# Mutations in an antibody Fv directed at CutA

The target was CutA, a divalent-cation tolerance protein from Thermus thermophilus. Its site comprised a helix bearing both acidic and basic side chains, neighbouring strands, and a loop following a second helix.

CutA sequence: MEEVVLITVPSEEVARTIAKALVEERLAACVNIVPGLTSIYRWQGEVVEDQELLLLVKTTTHAFPKLKERVKALHPYTVPEIVALPIAEGNREYLDWLRENTG

Starting Fv: VH: QVQLVQSGAEVKKPGASVKVSCKASGYTFPVNSIHWVRQAPGQGLEWMGYIMFELGMTNYHQNFKDRVTMTRDTSISTAYMELSRLRSDDTAVYYCARKEYDLEGLVIKFPWGQGTTVTVSS VL: DIVMSQSPSSLSASVGDRVTITCKSSQSLYNHKMEKNYFAWYQQKPGKSPKLLIYWASTRASGVPDRFSGSGSGTDFTLTISSLQPEDFATYYCQQFRGGLTFGQGTKLEIK

Predicted starting complex, target first:
């Protein structure tokens, strides 16, 4: 099953480091790096705001366990946001390419 | 421990191009970014852009986007910056700088090359 | 682009003096989850390349004497030299390194 994994990162260089590792190791077929993320959340009892980036990671259910461990090893956060969403439908040729380049 | 050695000084005429090299010597991590920064006489530091050494992906400052090309040759650990359509106000010292993180991401090393003087005069 | 505004542009002081240099960024450089600021200080002497002094706003780079200290967070940062030495007369630059690099205009520290 094809998945999009959402990963939040603190800086462009962390984004590029993770993205490069995932694609080179075939844990993802593609990673989009989306700058300009404003994150609003509760931290130590207060609502705070950070500027971050979002990774859109195109991968498979089979690759996800190794992908998660690799991201945790490279990510500077103690508890990184790593959330997988199943791709319900898509362009068949693209999804075929995704599976061929993952694993 | 890592040294960045840049190519020698250049004198160019307006309208020409210059290509500056930056060779890493000693141990280097395969994943790194090479930044190019220039300094005109008596002026501050002006960031021009970077290249991710392994991927070859670039990010240029908008002031240089139409005139700069950054490349690398991974087999000889060398990055290049080429600036075209030179003007007299491009006269500057051009630095390469390599941004590295240790494996834990906590210590930053940021070695700089010795600089390359480019003089643009008619 | 993140703009870095540095103050003062120049400063005269004597050996043994305590000096401070300030820098403001146009955006917050602080990340709460890392508890770090993407901010650095550099020293540059005439004819030499810049030398990293401080990174993560307050961490001294290797070999930098403890008379140099950095402080501040978010948008406001300070470099302090607690007792000036003859070799400290140089130009100092602040820098953000969150995305690309942007430098302050520099502070020239001269002997009085």
């Amino acid at each position: 099953m094809e998945e999009v994994v959402l990963i939040t990162v603190p800086s462009e260089e962390v984004a590029r480091t993770i993205a490069k590792a995932l694609v080179e190791e075939r844990l993802a077929a593609c990673v989009n790096i989306v700058p300009g993320l404003t994150s609003i959340y509760r931290w130590q009892g207060e609502v705070v705001e950070d500027q971050e980036l979002l990774l859109l990671v195109k991968t498979t259910t089979h690759a996800f366990p190794k992908l998660k461990e690799r991201v945790k090893a490279l990510h500077p956060y103690t508890v990184p946001e790593i959330v997988a969403l199943p791709i319900a439908e898509g362009n068949r040729e693209y999804l075929d390419w995704l599976r061929e380049n993952t694993g | 421990q890592v040294q960045l050695v840049q190519s020698g000084a250049e004198v160019k005429k307006p309208g020409a191009s210059v290509k500056v090299s930056c060779k890493a010597s000693g141990y280097t991590f395969p994943v790194n970014s090479i930044h190019w920064v220039r300094q005109a006489p008596g002026q501050g530091l002006e960031w021009m852009g970077y290249i991710m050494f392994e991927l070859g992906m670039t990010n240029y400052h908008q002031n240089f986007k139409d005139r700069v090309t950054m490349t690398r040759d991974t087999s000889i650990s060398t990055a290049y910056m080429e600036l075209s359509r030179l003007r007299s106000d491009d006269t500057a010292v051009y630095y390469c700088a390599r941004k590295e993180y240790d494996l834990e991401g906590l210590v930053i090393k940021f070695p700089w090359g010795q600089g390359t003087t480019v003089t643009v005069s008619s | 682009d993140i703009v870095m505004s540095q103050s003062p542009s120049s400063l005269s002081a004597s050996v043994g003096d305590r000096v401070t240099i300030t820098c403001k960024s146009s955006q917050s450089l602080y990340n709460h989850k890392m508890e770090k600021n993407y901010f650095a200080w550099y020293q540059q002497k005439p004819g030499k390349s810049p030398k990293l002094l401080i990174y993560w706003a307050s961490t001294r780079a290797s070999g930098v004497p403890d008379r140099f200290s950095g402080s501040g967070s978010g948008t406001d940062f300070t470099l302090t030299i607690s007792s000036l030495q003859p070799e400290d007369f140089a130009t100092y630059y602040c820098q953000q390194f969150r995305g690309g690099l942007t430098f302050g205009q520099g502070t020239k520290l001269e002997i009085k």

All structures and binding outcomes below were computed rather than measured. Numbering is sequential along each chain.

## Heavy-chain Met52Phe/Met57Ala, light-chain Asn31Val

Both CDR-H2 methionines lay against CutA Arg16, and Asn31 in CDR-L1 hydrogen-bonded to CutA Tyr77. The mutations were predicted to reduce binding. No reliable pose emerged to show which was responsible.

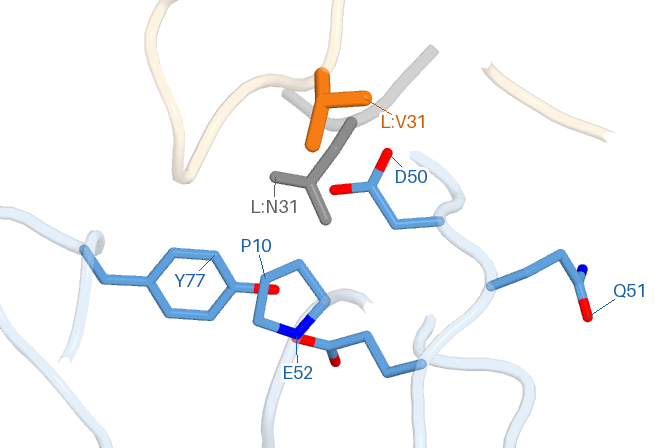
Light-chain Asn31Val near CutA Pro10 and Tyr77, with the old side chain gray, the new one orange and target residues blue. Dashes in these pictures mark polar contacts in a single prediction; some don't hold up in repeat predictions, and the text doesn't count them.

## Heavy-chain Met52Arg, light-chain Lys33Val

Heavy-chain Met52 touched CutA Arg16, while Lys33 in CDR-L1 rested on CutA Tyr41 and Tyr77 and formed a salt bridge with Glu52. Against the starting Fv, this design likely lost on predicted binding. Its placement was uncertain, but removing a salt bridge and putting arginine near arginine were plausible costs.

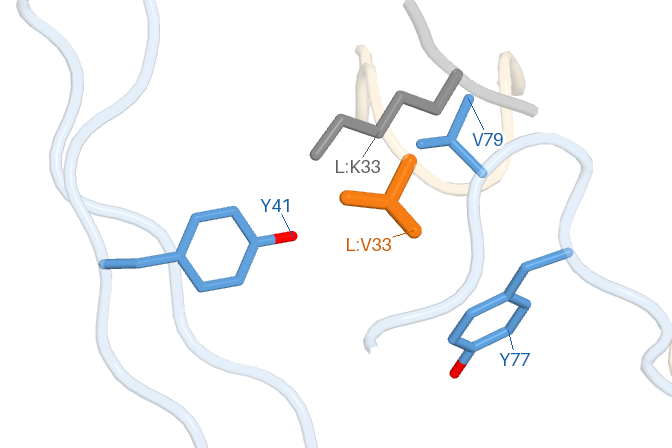
Light-chain Lys33Val near CutA Tyr41 and Tyr77, with the old binder overlaid on the new pose.

## Heavy-chain Met52Phe, light-chain Asn31Leu

The original residues contacted CutA Arg16 and Tyr77, respectively. Introducing the pair probably lowered computed affinity. The complex was too uncertain to explain why.

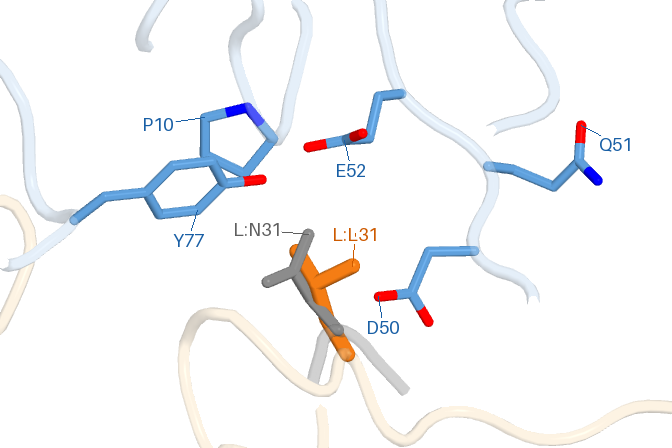
Light-chain Asn31Leu near CutA Pro10 and Tyr77.

## Heavy-chain Lys99Arg, light-chain Glu35Ile/Gly99Lys

Lys99 in CDR-H3 formed a salt bridge with CutA Glu13. Light-chain Glu35 grazed CutA Trp43 and Gln44, and light-chain Gly99 made no lasting contact. Predicted affinity decreased, with no dependable structure to interpret.

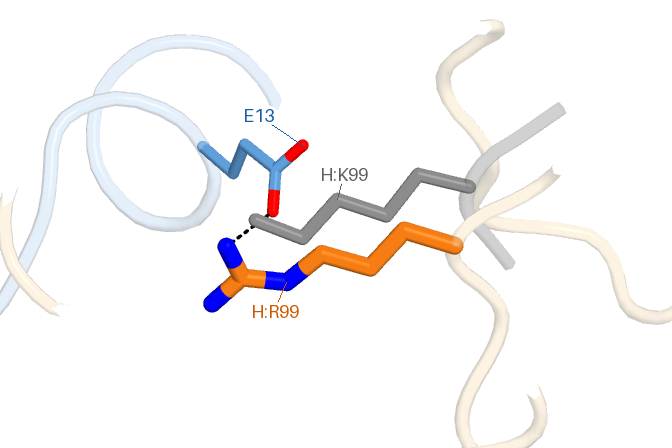
Heavy-chain Lys99Arg near CutA Glu13.

## Heavy-chain Leu55Asp, light-chain Tyr38Trp/Leu101Tyr

Leu55 in CDR-H2 touched CutA Lys20, Tyr38 in CDR-L1 touched CutA Ser11, and Leu101 in CDR-L3 had no steady partner. Modelling suggested roughly unchanged recognition, so the starting Fv was kept.

The aspartate paired with CutA Arg16, the tryptophan met Pro10, and the tyrosine hydrogen-bonded to Glu13. Lost light-chain hydrogen bonds to CutA Tyr77 and Asp50 may have offset these gains.

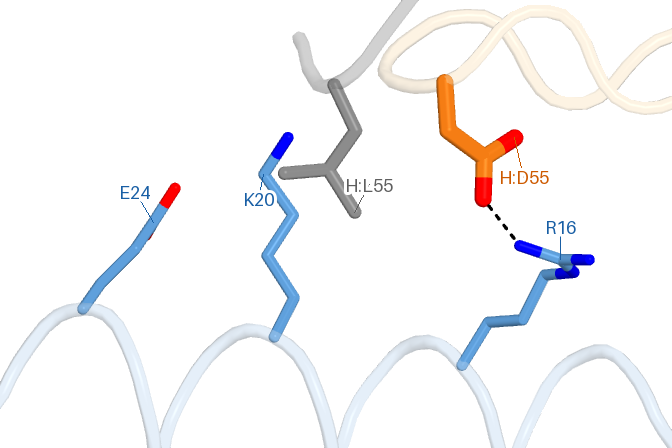
Heavy-chain Leu55Asp near CutA Arg16, Lys20 and Glu24.

## Heavy-chain Met57Gln, light-chain Lys33Met/Tyr38Lys

The replaced methionine touched CutA Arg16, the lysine paired with Glu52, and the tyrosine met Ser11. The prediction was reduced binding. The missing salt bridge may have contributed, although the pose was unresolved.

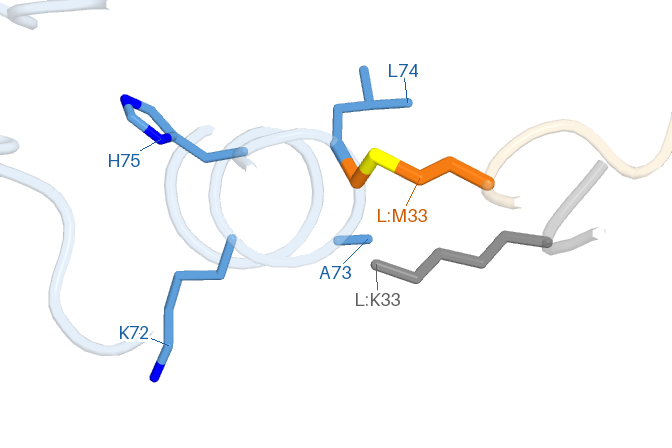
Light-chain Lys33Met with CutA Lys72 to His75, the old binder overlaid on the new pose.

## Heavy-chain Tyr101Ala

This CDR-H3 tyrosine leaned on CutA Glu13. Against the starting Fv, alanine probably lost on predicted binding. No clear pose resulted, but a methyl group would presumably cover less of the helix than a ring.

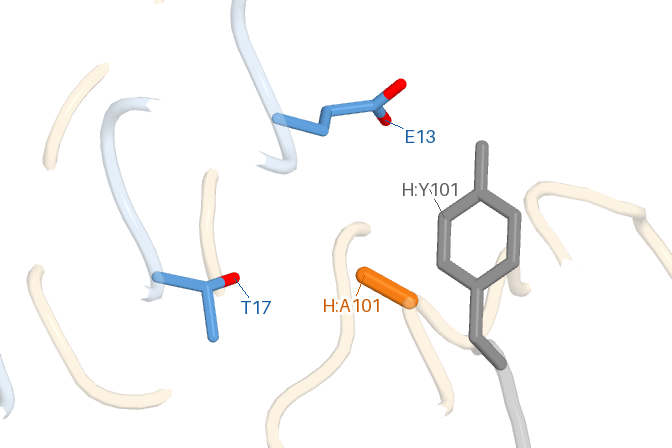
Heavy-chain Tyr101Ala near CutA Glu13 and Thr17.

## Heavy-chain Lys99Tyr, light-chain Asn31His/Arg98Ser

The original residues engaged CutA Glu13, Tyr77 and Gln51, respectively. Replacing them lowered modelled affinity, leaving the starting Fv as the best design so far. Without a trustworthy pose, the cause remained open.

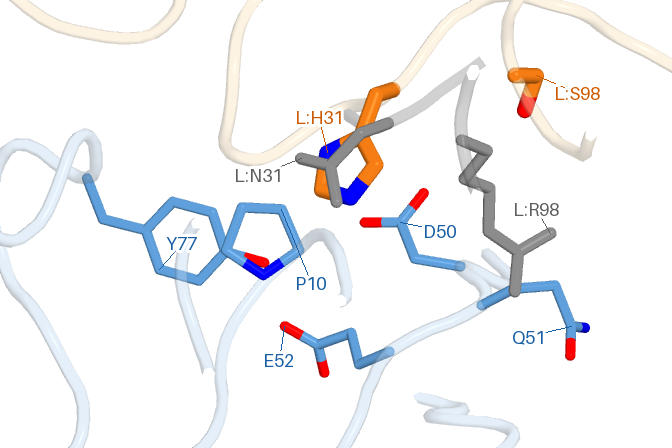
Light-chain Asn31His/Arg98Ser near CutA Gln51 and Tyr77.

## Heavy-chain Val31Ile/Met52Phe/Tyr101Trp/Glu104Lys

Val31 in CDR-H1 brushed CutA Thr17, the methionine and tyrosine touched CutA Arg16 and Glu13, and Glu104 in CDR-H3 lacked a stable contact. Predicted affinity increased, and all four mutations were carried forward.

The isoleucine settled against CutA Thr17, the phenylalanine spanned Glu13 and Arg16, and the tryptophan stayed on Glu13. The lysine lay along CutA Ala73 and Leu74 and hydrogen-bonded to the backbone of Lys72, Ala73 and His75. Exposed carbonyls at a helix end should suit lysine better than glutamate, although no mutation was isolated.

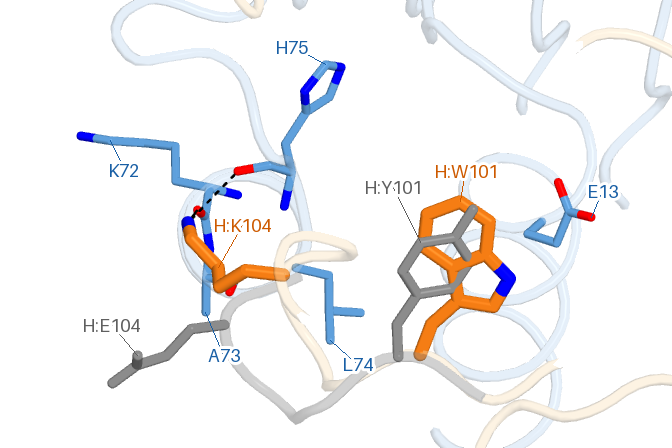
Heavy-chain Glu104Lys/Tyr101Trp near CutA Glu13 and Lys72 to His75, with the old binder overlaid on the new pose.

## Light-chain Asn31Gln

The asparagine hydrogen-bonded to CutA Tyr77. Modelling suggested that glutamine left recognition about the same, and it was not adopted. The longer amide kept that bond and reached CutA Pro10, but light-chain Arg98 lost hold of CutA Gln51, possibly cancelling the gain.

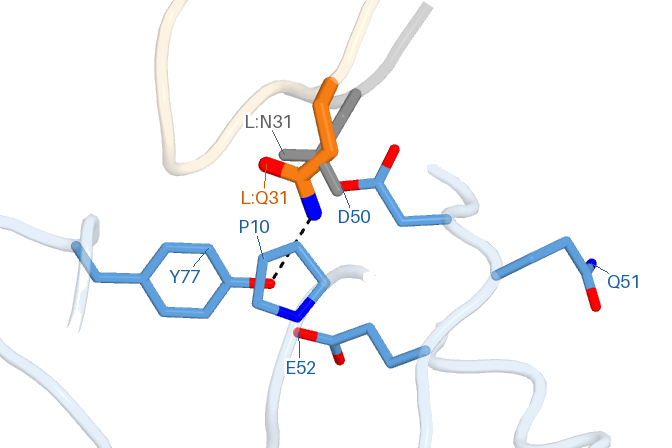
Light-chain Asn31Gln near CutA Pro10, Gln51 and Tyr77.

## Heavy-chain Ile31Leu/Lys104Val, light-chain His32Val

The isoleucine touched CutA Thr17, and the lysine held the helix end. His32 in CDR-L1 nestled against CutA Trp43 and Val48 and hydrogen-bonded to Asp50. Binding was predicted to fall sharply. The pose was unreliable, but valine could not supply the side-chain hydrogen bonds of either lysine or histidine, a likely cost.

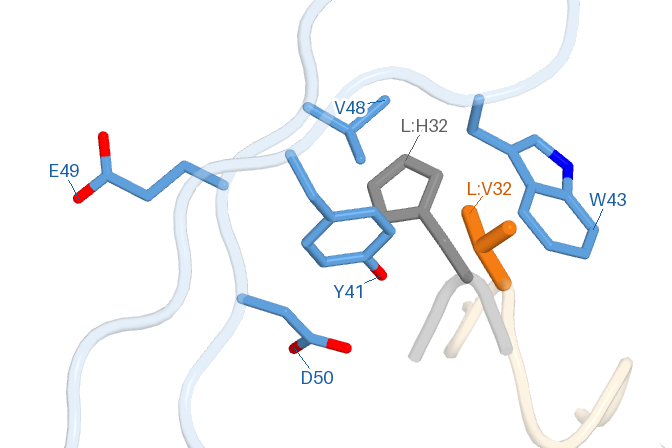
Light-chain His32Val near CutA Trp43, Val48 and Asp50.

## Light-chain Asn31Val/Asn37Ser/Phe39Leu

Of these CDR-L1 residues, only Asn31 consistently contacted CutA, at Tyr77. Against the best design so far, the variant won slightly on predicted binding and was retained. Valine exchanged the hydrogen bond for nonpolar contact with the same ring, while the other two still had no steady partner. These contacts did not clearly explain the gain.

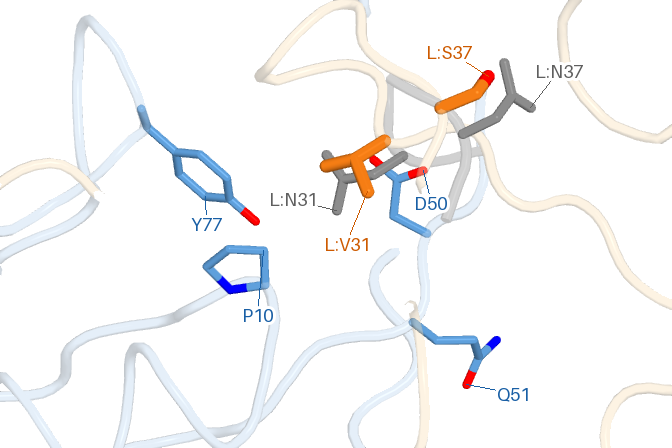
Light-chain Asn31Val/Asn37Ser with CutA Pro10 and Tyr77.

## Heavy-chain Ser33Thr, light-chain Leu101Tyr

Ser33 in CDR-H1 hydrogen-bonded to CutA Glu13, whereas the leucine made no regular contact. Introducing the pair raised computed affinity, and both were kept. The threonine only skimmed Glu13, but the tyrosine offered that target residue a hydrogen bond and a ring to rest against, perhaps a better arrangement.

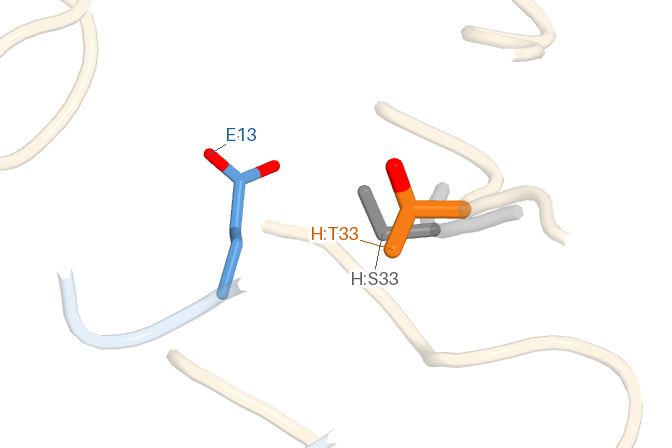
Heavy-chain Ser33Thr near CutA Glu13.

## Heavy-chain Asn32Asp/Leu55Asp, light-chain Tyr38Trp

Asn32 in CDR-H1 had no steady partner, the leucine touched CutA Lys20, and the tyrosine now only grazed CutA Pro10 and Ser11. Predicted affinity increased, making this the best design so far.

Heavy-chain Asp55 formed salt bridges with CutA Arg16 and Lys20, and the tryptophan covered CutA Pro10 and Ser11. Heavy-chain Asp32 remained unengaged, and heavy-chain Lys104 lost its bonds to CutA Lys72 and His75. Charge pairing and a broader ring plausibly helped, though the same Leu55Asp and Tyr38Trp had featured in an earlier tie, suggesting that context mattered.

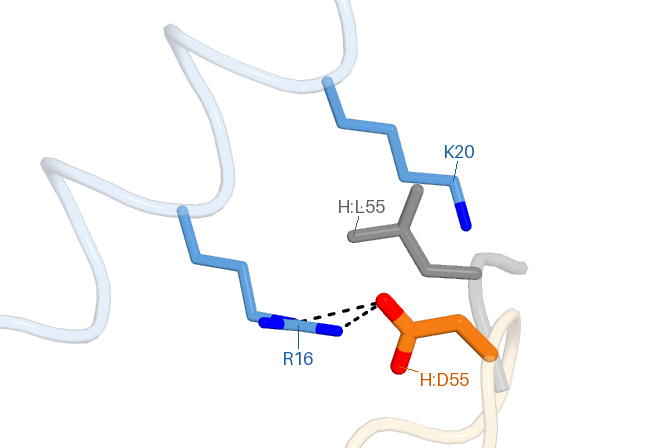
Heavy-chain Leu55Asp near CutA Arg16 and Lys20.

## Heavy-chain Lys99Phe

The lysine still formed its salt bridge with CutA Glu13. Modelling suggested slightly enhanced recognition, and the mutation was kept. Phenylalanine made no persistent target contact, but heavy-chain Tyr50 gained a hydrogen bond to CutA Glu13, possibly making the bridge dispensable. Arginine and tyrosine had been tried here only alongside other mutations, preventing direct comparison.

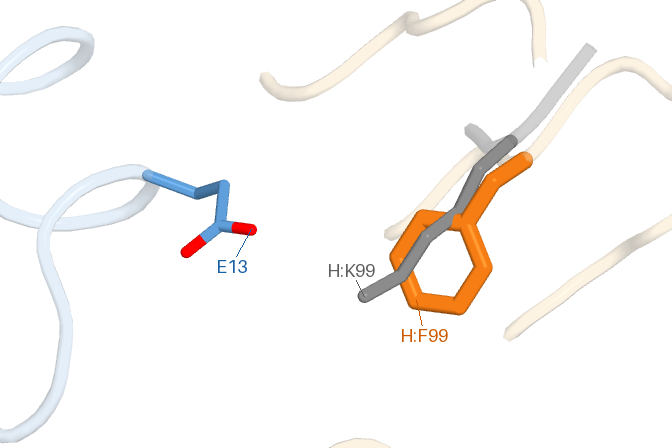
Heavy-chain Lys99Phe with CutA Glu13.

## Heavy-chain Met57Trp, light-chain Val31Glu/Lys33Tyr

The methionine lay on CutA Arg16, the valine brushed Pro10, Asp50 and Tyr77, and the lysine paired with Glu52. The prediction was greatly reduced binding. Both new rings found contacts, and the glutamate hydrogen-bonded to CutA Tyr77, but it also sat near Asp50 and Glu52. Adding negative charge there while removing the lysine probably caused repulsion.

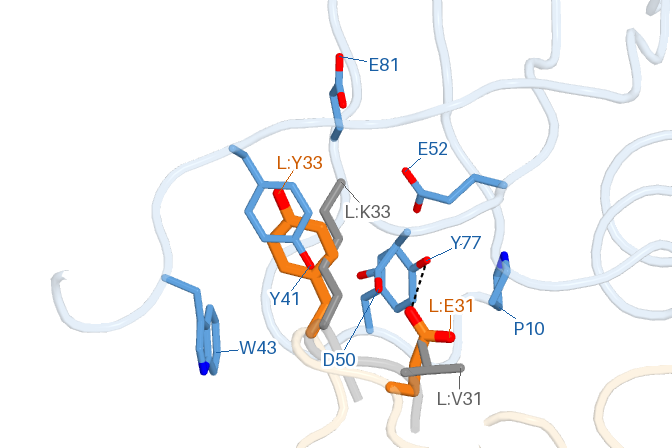
Light-chain Val31Glu/Lys33Tyr near CutA Tyr41, Asp50, Glu52 and Tyr77.

## Heavy-chain Ile31Val/Glu54Asp/Trp101Glu/Lys104Pro

The isoleucine touched CutA Glu13, Val14 and Thr17, and the glutamate lay near Glu24. The tryptophan covered CutA Val14 and Pro76, and the lysine hydrogen-bonded to the backbone of Leu74 and Tyr77. Predicted affinity decreased greatly.

Valine retained only CutA Thr17, aspartate still faced Glu24, and the new glutamate found no stable partner. Proline touched CutA Ala73 to His75 but could donate no hydrogen bond. Lost packing and backbone bonds probably both contributed.

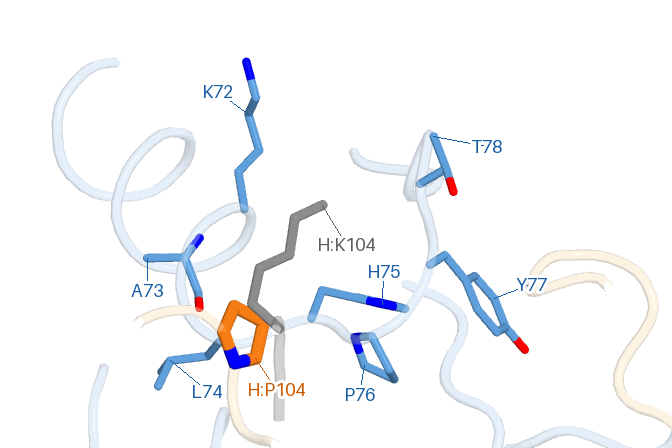
Heavy-chain Lys104Pro near CutA Lys72 to Thr78.

## The final design and what CutA favored

The best design overall was the one completed by heavy-chain Lys99Phe, and it was predicted to bind far better than the start. It carried heavy-chain Val31Ile/Asn32Asp/Ser33Thr/Met52Phe/Leu55Asp/Lys99Phe/Tyr101Trp/Glu104Lys and light-chain Asn31Val/Asn37Ser/Tyr38Trp/Phe39Leu/Leu101Tyr.

Final Fv: VH: QVQLVQSGAEVKKPGASVKVSCKASGYTFPIDTIHWVRQAPGQGLEWMGYIFFEDGMTNYHQNFKDRVTMTRDTSISTAYMELSRLRSDDTAVYYCARFEWDLKGLVIKFPWGQGTTVTVSS VL: DIVMSQSPSSLSASVGDRVTITCKSSQSLYVHKMEKSWLAWYQQKPGKSPKLLIYWASTRASGVPDRFSGSGSGTDFTLTISSLQPEDFATYYCQQFRGGYTFGQGTKLEIK

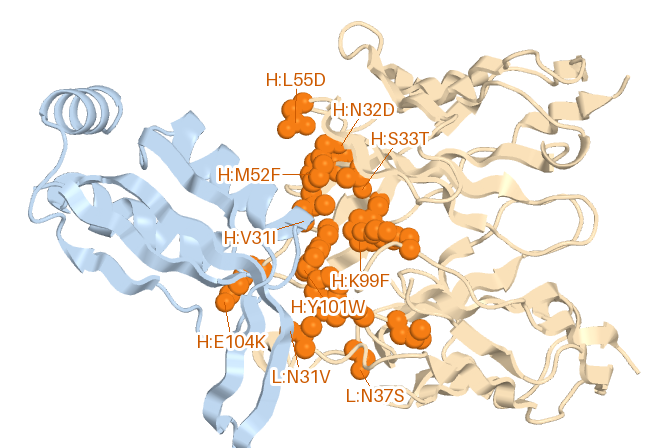
The final complex, with CutA pale blue, the Fv pale orange and side chains that differ from the start as orange spheres.

Although most mutations were assessed in groups, the predictions favored bulky nonpolar side chains at heavy-chain 31, 52 and 101 over the CutA helix from Glu13 to Thr17. They also favored an acid at heavy-chain 55 for CutA Arg16 and Lys20, and lysine at heavy-chain 104 for the target backbone around Leu74. CutA Glu13 was served by tyrosines at heavy-chain 50 and light-chain 101, without needing a salt bridge.

In CDR-L1, the favored design kept His32 against CutA Trp43 and Asp50, kept Lys33 against CutA Glu52, and placed Trp38 over CutA Pro10. The predictions disfavored designs that replaced that histidine or lysine, put an acid at light-chain 31, removed the ring at heavy-chain 101, or put valine or proline at heavy-chain 104.